Minibinder design against a Mycetocola head-tail adaptor protein

The binder covers a patch of strands and adjoining loops on the head-tail adaptor protein from Mycetocola. Aromatic and aliphatic side chains form much of this surface, with charged and polar groups alongside. The binder, 63 residues long, meets it mainly with helices 1 and 2.

Target sequence, possibly a single domain of the protein: MTRRVSETADWFRFVSGGEDPHGQPIGSFAPAAPLPVLAVEEMTSTQPRTPGHDRLIRTATVYVPADSELSVHDRVSLRGRTYAVESEPRSWWHPSMGPMGMVVDLRHVQG

Starting binder: PDPEVDRLFDRIFDVIDEFQARGNTELADKWFIALARIVEAGDATYDTMAALLERAEAVMAAQ

Predicted structure:
């Protein structure tokens, strides 16, 4: 059965050019490509920096089709925010129905 | 593989798709994620899937 897409996001694939002298990735982003999103949960949490000076951390978890090619450092734009792929996408499987898709953890990048 | 569990899985997706078709993306997403979490935890049994379906249908009927 073909699952209906909840919404379509923009996927920006990171094209690596190596690292700068400080170990930061160097590269560019490919043009936006459509990314079917099967479900999304946006979250806000706080991360203490100093007493009384909490920082808001915005994250999202998205479920995408099993054939999606997202990887770490890619960006996804959805619901008016741009997110970076925070960790390697993980597959989820049903024992009898096979691959169900990919779970992708996202962290909001500077607004 | 359990064909009864597979049928319940498909019926839950039908409810999720109906929430989406009615324009309630928030409920569609919530129920999708609830289903995915049960599957990821290895808890997808006849009883857990039947309970999930019953709850989803009750929420749908209350809309």
């Amino acid at each position: 059965m073909t699952r209906r897409v909840s919404e379509t996001a923009d996927w920006f694939r990171f094209v690596s050019g190596g690292e700068d002298p400080h170990g930061q990735p160097i590269g560019s982003f490919a043009p936006a490509a459509p990314l079917p999103v099967l479900a999304v949960e946006e979250m806000t949490s706080t991360q203490p920096r100093t007493p009384g000076h909490d920082r808001l951390i915005r994250t999202a978890t998205v479920y995408v089709p099993a054939d999606s090619e997202l990887s770490v450092h890619d960006r996804v734009s959805l619901r008016g925010r741009t997110y970076a792929v925070e960790s390697e996408p993980r597959s989820w499987w049903h024992p009898s129905m096979g691959p169900m898709g990919m779970v992708v953890d996202l962290r909001h990048v500077q607004g | 593989p359990d064909p009864e569990v597979d049928r319940l899985f498909d019926r839950i997706f039908d409810v999720i798709d109906e929430f989406q078709a009615r324009g309630n993306t928030e409920l569609a997403d919530k129920w999708f994620i609830a289903l995915a979490r049960i599957v990821e935890a290895g808890d997808a049994t006849y009883d857990t899937m039947a309970a999930l379906l019953e709850r989803a249908e009750a929420v749908m009927a209350a809309q």

All structures and binding outcomes here come from computation, not experiment. Each round makes substitutions in the binder and is compared with the baseline, the best design up to that point.

Round 1. The substitutions p.Phe32Met and p.Ile33Thr alter helix 2, where Phe32 rests against target Leu38, Ala39, Tyr63 and Trp92, and Ile33 against Ala39, Glu41 and Tyr63. The pair is predicted to impair binding severely, and no reliable complex emerges. Losing an aromatic ring and shrinking its neighbour probably weakens the nonpolar packing, though their effects cannot be separated.

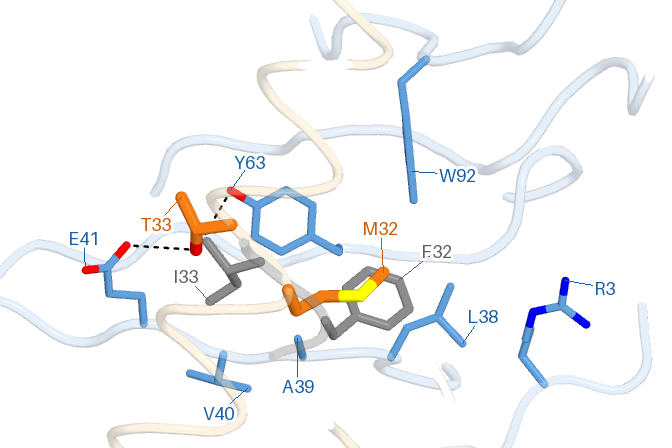
Binder p.Phe32Met and p.Ile33Thr near target Leu38, Ala39, Tyr63 and Trp92, with old side chains gray, new ones orange and target residues blue. Dashes in these pictures mark polar contacts in a single prediction; the discussion ignores those that don't recur across predictions.

Round 2. In helix 2, p.Asp29Ser replaces a residue that hydrogen-bonds to target Ser6, touches Ala39 and forms a salt bridge with Arg79. Predicted binding is essentially unchanged, so the baseline stays. Serine keeps the Ala39 contact and hydrogen-bonds to the backbone of target Val40, perhaps compensating for the lost interactions.

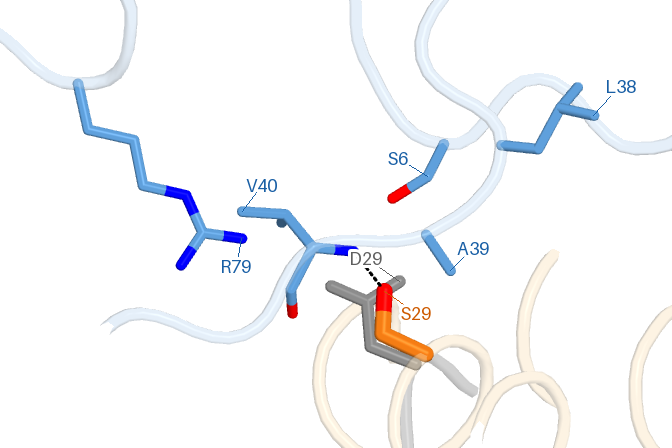
Binder p.Asp29Ser with target Ser6, Ala39, Val40 and Arg79.

Round 3. Helix 1 receives p.Ala21Leu, where alanine only grazes target Arg4. The modelled interface is about as good as before, and the substitution is not kept. Leucine finds no lasting partner, so its bulk seems to add little, although binder Phe9 now touches target Met1.

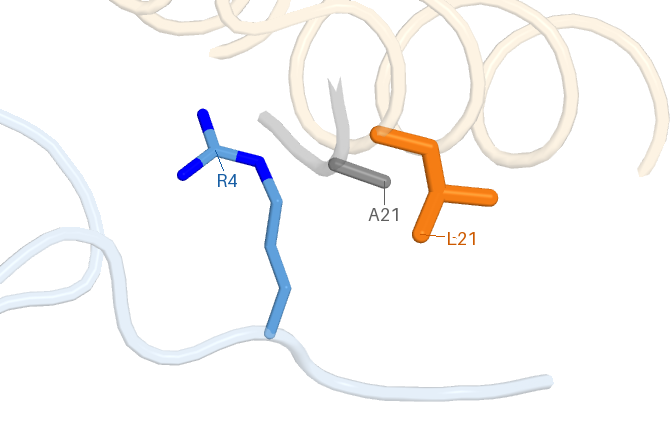
Binder p.Ala21Leu with target Arg4.

Round 4. Both p.Asp17Thr and p.Gln20Phe lie in helix 1. Asp17 forms a salt bridge with target Arg3 and lies against Arg4, while Gln20 brushes Ser6. Together they are expected to reduce affinity sharply. The binder cannot be placed with confidence, possibly because this arginine-rich stretch loses an acidic partner and is offered a bulky ring.

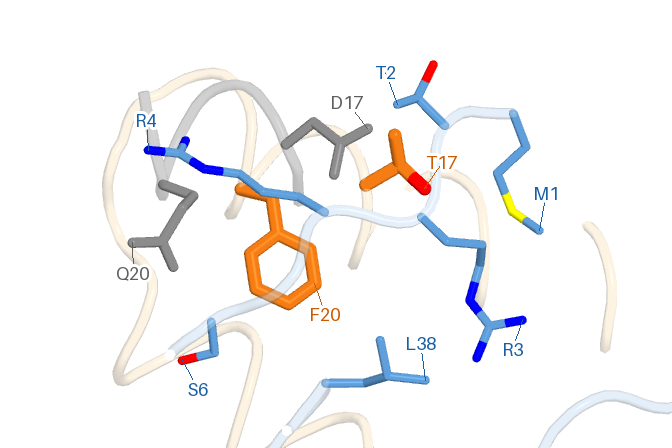
Binder p.Asp17Thr and p.Gln20Phe with target Arg3, Arg4 and Ser6.

Round 5. This round combines p.Phe32Asp, p.Ile33Leu and p.Ala36Phe. All three original residues touch target Tyr63, and Phe32 and Ala36 also meet Trp92. The combination is predicted to diminish binding, with no dependable pose. A carboxylate would be costly to bury here, and a ring at position 36 may crowd the target's aromatics.

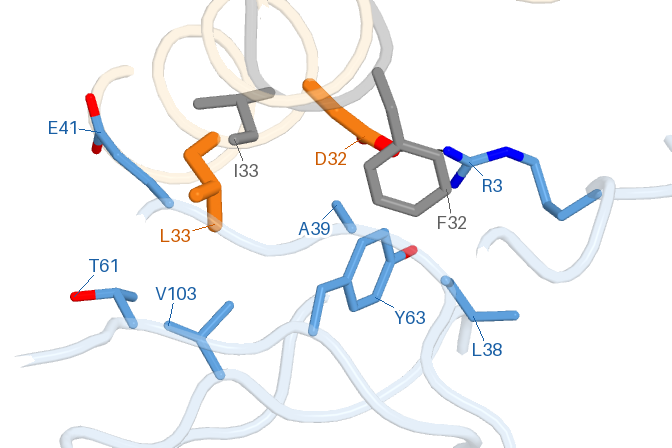
Binder p.Phe32Asp and p.Ile33Leu with target Leu38, Ala39, Glu41 and Tyr63.

Round 6. The substitutions are p.Asp17Leu, p.Gln20Lys and p.Glu40Pro. Asp17 pairs with target Arg3, Gln20 lies at the fringe of Ser6, and Glu40 in helix 2 leans on Trp92. The modelled interface deteriorates greatly, leaving the binder's position uncertain. Plausible causes include the lost salt bridge, a positive charge near the target's arginines, and proline's disruption of helical hydrogen bonding.

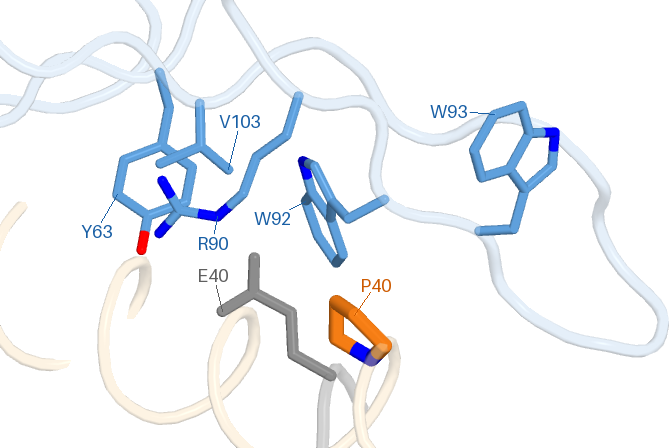
Binder p.Glu40Pro, overlaid on the earlier design's pose, with target Tyr63, Trp92 and Val103.

Round 7. Here p.Asp10Glu and p.Gln20Asn in helix 1 accompany p.Glu40Met. Asp10 and Gln20 make only glancing contact with target Met97 and Ser6 respectively, and Glu40 touches Trp92. The set is predicted to improve binding and becomes the baseline. Glu10 now rests on target Met97, Asn20 on Arg4, and Met40 on Tyr63, Trp92 and Val103. A flexible nonpolar chain probably suits that last patch better than a carboxylate, but any of the three may contribute.

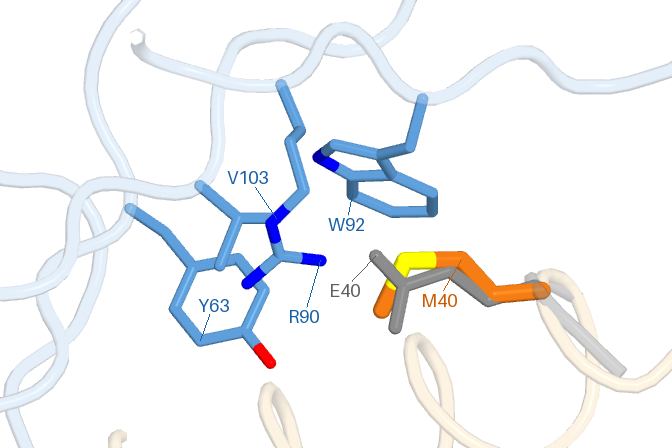
Binder p.Glu40Met with target Tyr63, Trp92 and Val103.

Round 8. Helix 2 takes p.Asp29Lys, p.Ile33Leu and p.Met40Asp. Asp29 still pairs with target Arg79 but now also lies near the like-charged Glu7. Ile33 meets target Ala39, Glu41 and Tyr63, and Met40 covers the Trp92 patch. A large loss of affinity is expected, and no convincing complex forms. Lysine may repel Arg79, while aspartate returns charge to a nonpolar surface.

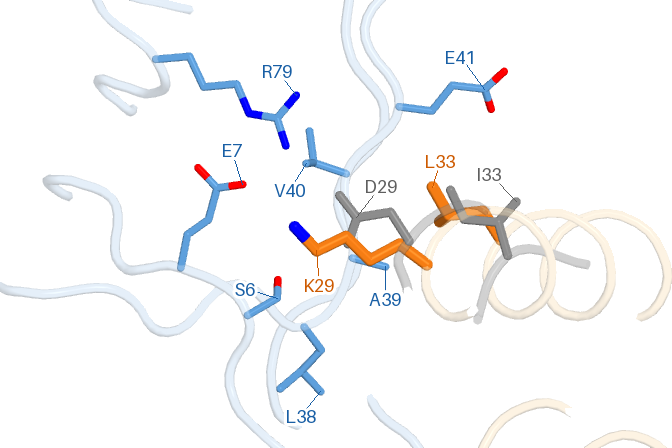
Binder p.Asp29Lys and p.Ile33Leu with target Glu7, Ala39, Glu41 and Arg79.

Round 9. The pair p.Asp29Met and p.Met40Phe replaces the binder's partner for target Ser6 and Arg79 and its contact with Tyr63, Trp92 and Val103. It is predicted to impair binding heavily. Without a trustworthy pose the cause is unclear, but methionine cannot replace aspartate's polar bonds, and a rigid ring may fit poorly at position 40.

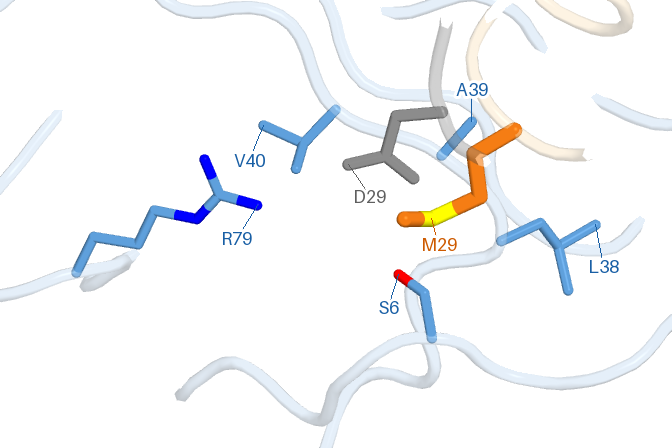
Binder p.Asp29Met with target Ser6, Ala39, Val40 and Arg79.

Round 10. With p.Glu10Ile comes p.Ile33Lys. Glu10 lies against target Met97, and Ile33 against Ala39, Glu41 and Tyr63. The modelled interface deteriorates badly, and the binder has no well-defined placement. Although lysine could in principle pair with Glu41, it may be a poor replacement for isoleucine's compact packing. The role of position 10 is unresolved.

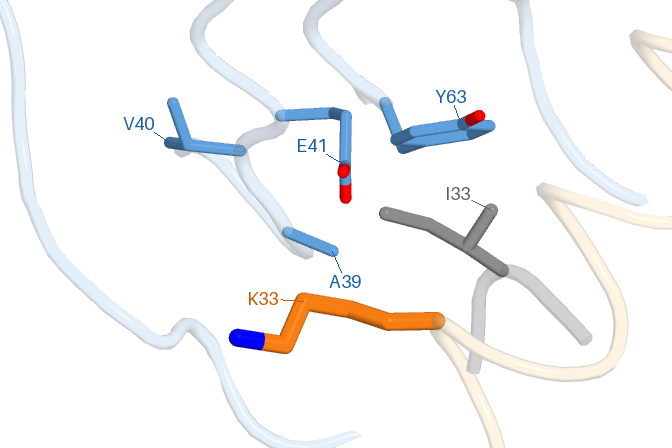
Binder p.Ile33Lys with target Ala39, Glu41 and Tyr63.

Round 11. This variant carries p.Phe9Tyr, p.Glu10Arg and p.Phe32His. In helix 1, Phe9 nestles against target His94, Met97 and Met100, and Glu10 touches Met97. Phe32 sits on the patch from Leu38 and Ala39 to Tyr63 and Trp92. The changes are predicted to diminish binding greatly, yielding no credible pose. Both rings become more polar, which may be unwelcome in these largely nonpolar sites, and the charge reversal could also matter.

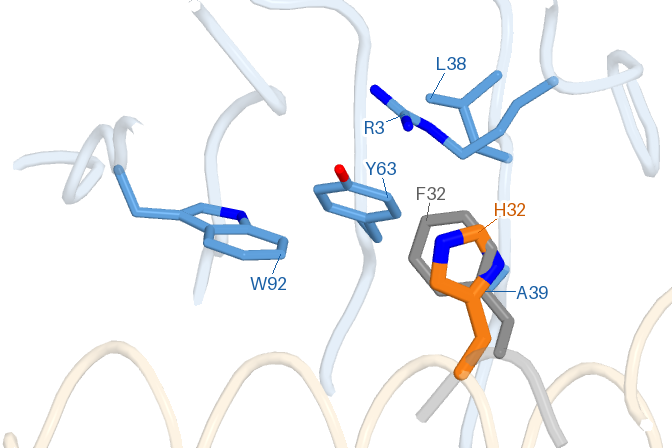
Binder p.Phe32His with target Leu38, Ala39, Tyr63 and Trp92.

Round 12. The substitution p.Asp29Ser returns, on a baseline where Asp29 contacts target Ser6, Ala39 and Arg79 and lies close to Glu7. It is predicted to boost binding strongly and is carried forward. Ser29 again touches Ala39 and hydrogen-bonds to the Val40 backbone. Binder Asp17 also gains a hydrogen bond to the target's Arg4 backbone, and Asn20 one to Ser6. The contrast with round 2 may reflect relief of repulsion from Glu7, together with the presence of Asn20 to take over Ser6. A substitution's value evidently depends on its background.

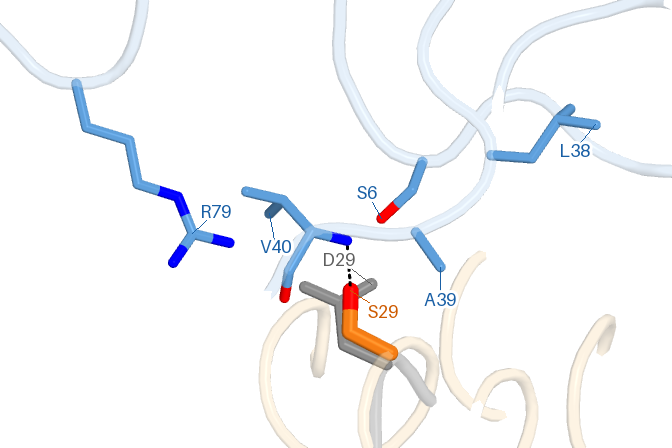
Binder p.Asp29Ser with target Ser6, Ala39, Val40 and Arg79.

Round 13. Adjacent helix 1 residues change through p.Asn20Pro and p.Ala21Glu. Both originals touch target Arg4, and Asn20 also hydrogen-bonds to Ser6. The pair is expected to reduce affinity drastically, and the docking becomes unreliable. Proline removes that bond and may distort the helix, obscuring any benefit of glutamate near Arg4.

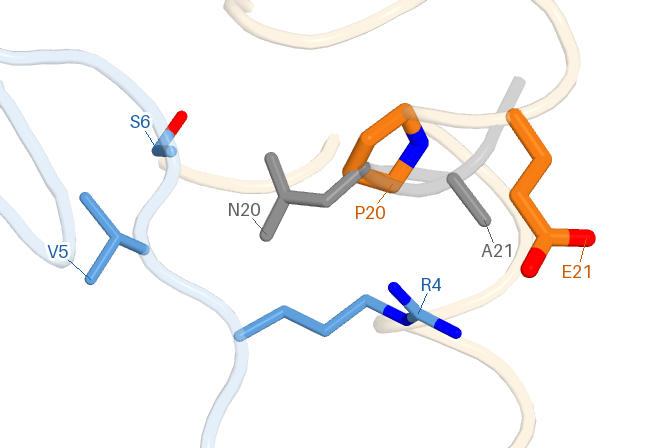
Binder p.Asn20Pro and p.Ala21Glu, overlaid on the earlier design's pose, with target Arg4, Val5 and Ser6.

Round 14. Alone, p.Asn20Ser shortens the residue that touches target Arg4 and hydrogen-bonds to Ser6. It is predicted to impair binding. Serine keeps the Arg4 contact but loses Ser6, suggesting that asparagine's reach matters as well as its polarity.

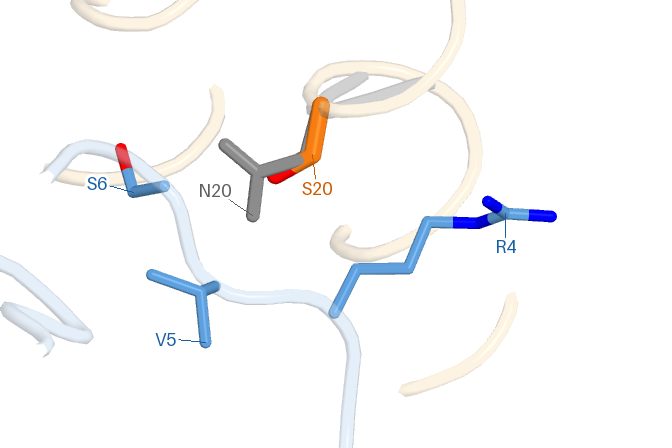
Binder p.Asn20Ser with target Arg4, Val5 and Ser6.

Round 15. The substitutions are p.Asp14Phe, p.Asp17Glu and p.Ser29Leu. In helix 1, Asp14 skims target Met1 and Asp17 hydrogen-bonds to the Arg4 backbone, while Ser29 in helix 2 bonds to the Val40 backbone. The modelled interface deteriorates steeply, with no settled pose. Leucine lacks serine's hydroxyl, and glutamate may be too long to reproduce aspartate's geometry, but neither is tested separately.

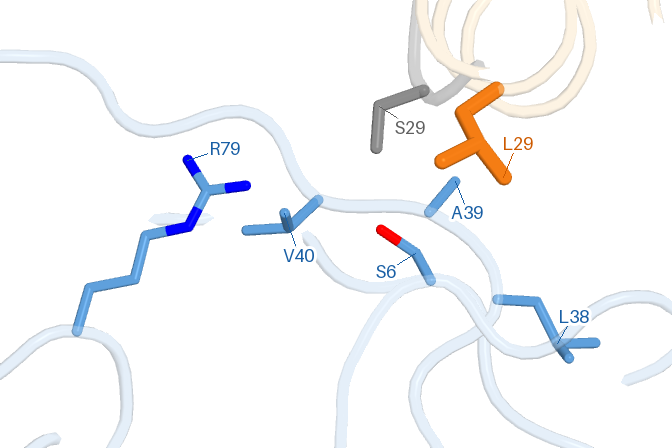
Binder p.Ser29Leu with target Ser6, Ala39, Val40 and Arg79.

Round 16. Helix 1 receives p.Phe13Tyr and p.Asn20Met. Phe13 lies against target Arg3 and Met100, and Asn20 contacts Arg4 and Ser6. Together they are predicted to diminish binding substantially. Tyr13 keeps its predecessor's contacts and adds target Met1, while Met20 touches Arg4 and Ser6 without the hydrogen bond. Binder Asp17 loses its bond to the Arg4 backbone, and Ala21 its Arg4 contact. The added packing apparently fails to make up for the weakened polar network.

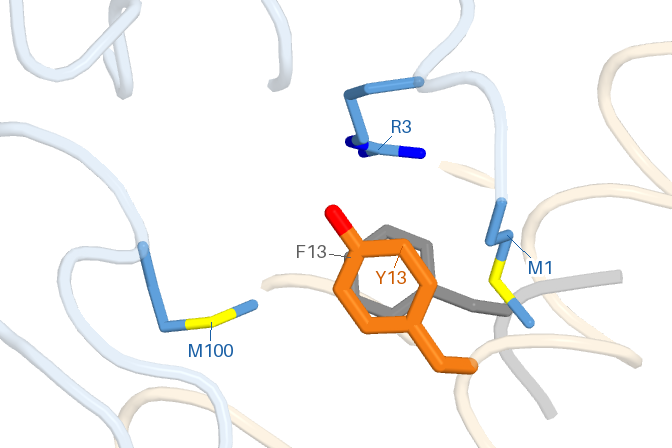
Binder p.Phe13Tyr with target Met1, Arg3 and Met100.

Round 17. Here p.Phe13Leu is paired with p.Leu27Asn. Phe13 contacts target Arg3 and Met100, whereas Leu27 in helix 2 has no persistent target partner. The pair is expected to enhance affinity and enters the baseline. Leu13 retains only Arg3, Asn27 remains out of steady contact, and binder Asp14 gains a salt bridge with Arg3. The smaller leucine may give the arginine room to reach Asp14, though an indirect effect of Asn27 cannot be excluded.

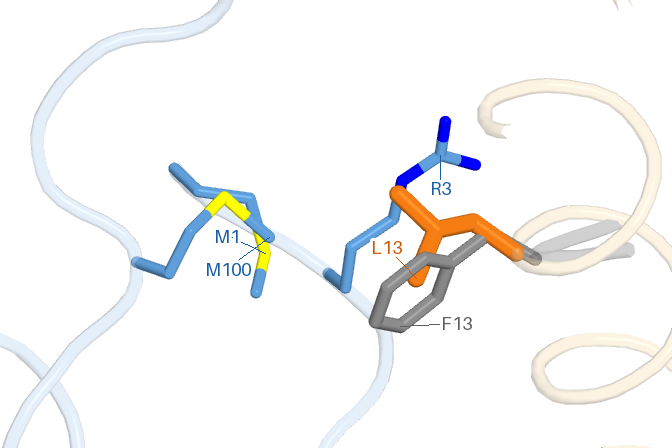
Binder p.Phe13Leu with target Met1, Arg3 and Met100.

Round 18. The substitutions p.Pro1Ile and p.Ala21Phe affect the N-terminal loop, where Pro1 brushes target Ser96, and helix 1, where Ala21 touches Arg4. The modelled interface deteriorates. Ile1 lies against Ser96 and Phe21 against Arg4, so the contacts offer no clear explanation.

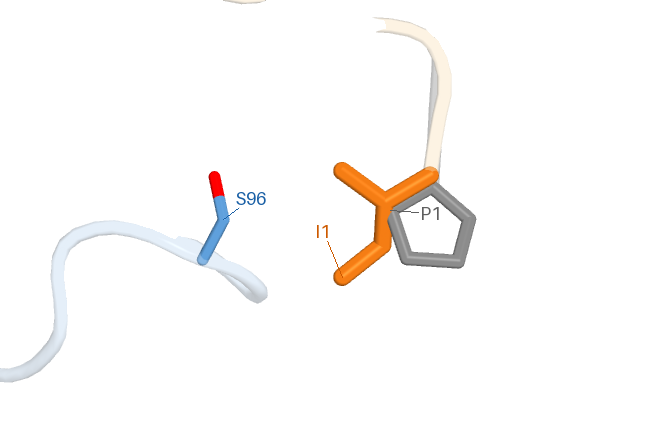
Binder p.Pro1Ile with target Ser96.

Round 19. In helix 2, p.Arg37Met replaces the salt-bridge partner of target Glu41. This single substitution is predicted to impair binding severely, and no reliable complex remains. Methionine retains a long chain but no charge, which points to the salt bridge as an important anchor.

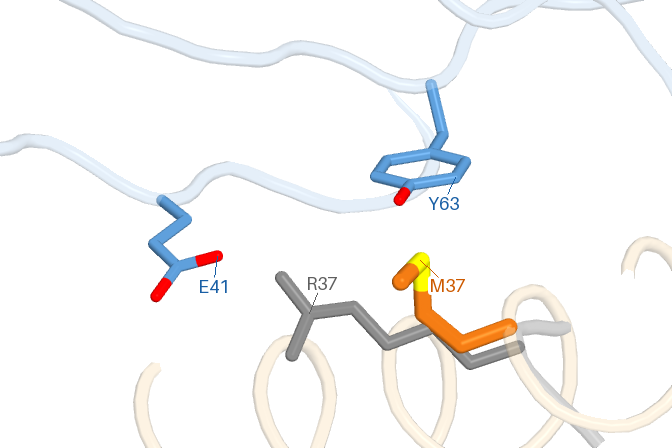
Binder p.Arg37Met with target Glu41 and Tyr63.

The best design is the baseline from round 17, carrying p.Asp10Glu, p.Phe13Leu, p.Gln20Asn, p.Leu27Asn, p.Asp29Ser and p.Glu40Met. Its interface is modelled with confidence, and it is predicted to bind far better than the starting design.

Final binder: PDPEVDRLFERILDVIDEFNARGNTENASKWFIALARIVMAGDATYDTMAALLERAEAVMAAQ

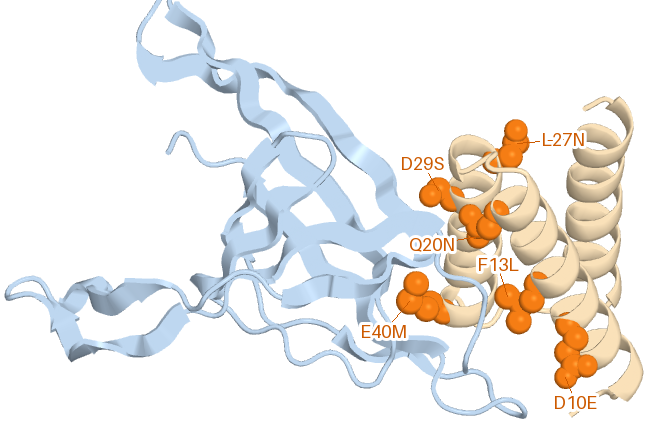
The whole final complex, with the target pale blue, the binder pale orange and side chains that differ from the start as orange spheres.

The predictions favor a nonpolar face on helix 2, with binder Phe32, Ile33, a small Ala36, Val39 and a flexible Met40 covering the target around Ala39, Tyr63, Trp92 and Val103. Beside it, they favor a positive Arg37 for target Glu41 and a small hydrogen-bonding Ser29 for the Val40 backbone.

On helix 1, the preferred arrangement offers acidic Asp14 and Asp17 to target Arg3, Leu13 alongside them, and the amide of Asn20 to Ser6. Binder Phe9 supplies a nonpolar ring for target His94, Met97 and Met100, with Asp6 and Glu10 also meeting that loop.

Evidence is most direct at positions 20, 29 and 37, where single substitutions change predicted binding; elsewhere it rests on combinations or on contacts alone. The predictions argue against removing the charge at 37 or shortening Asn20. More tentatively, they disfavor polar groups in the nonpolar face, long side chains at 29, and proline within the contacting helices, and they show no reward for extra bulk at 21.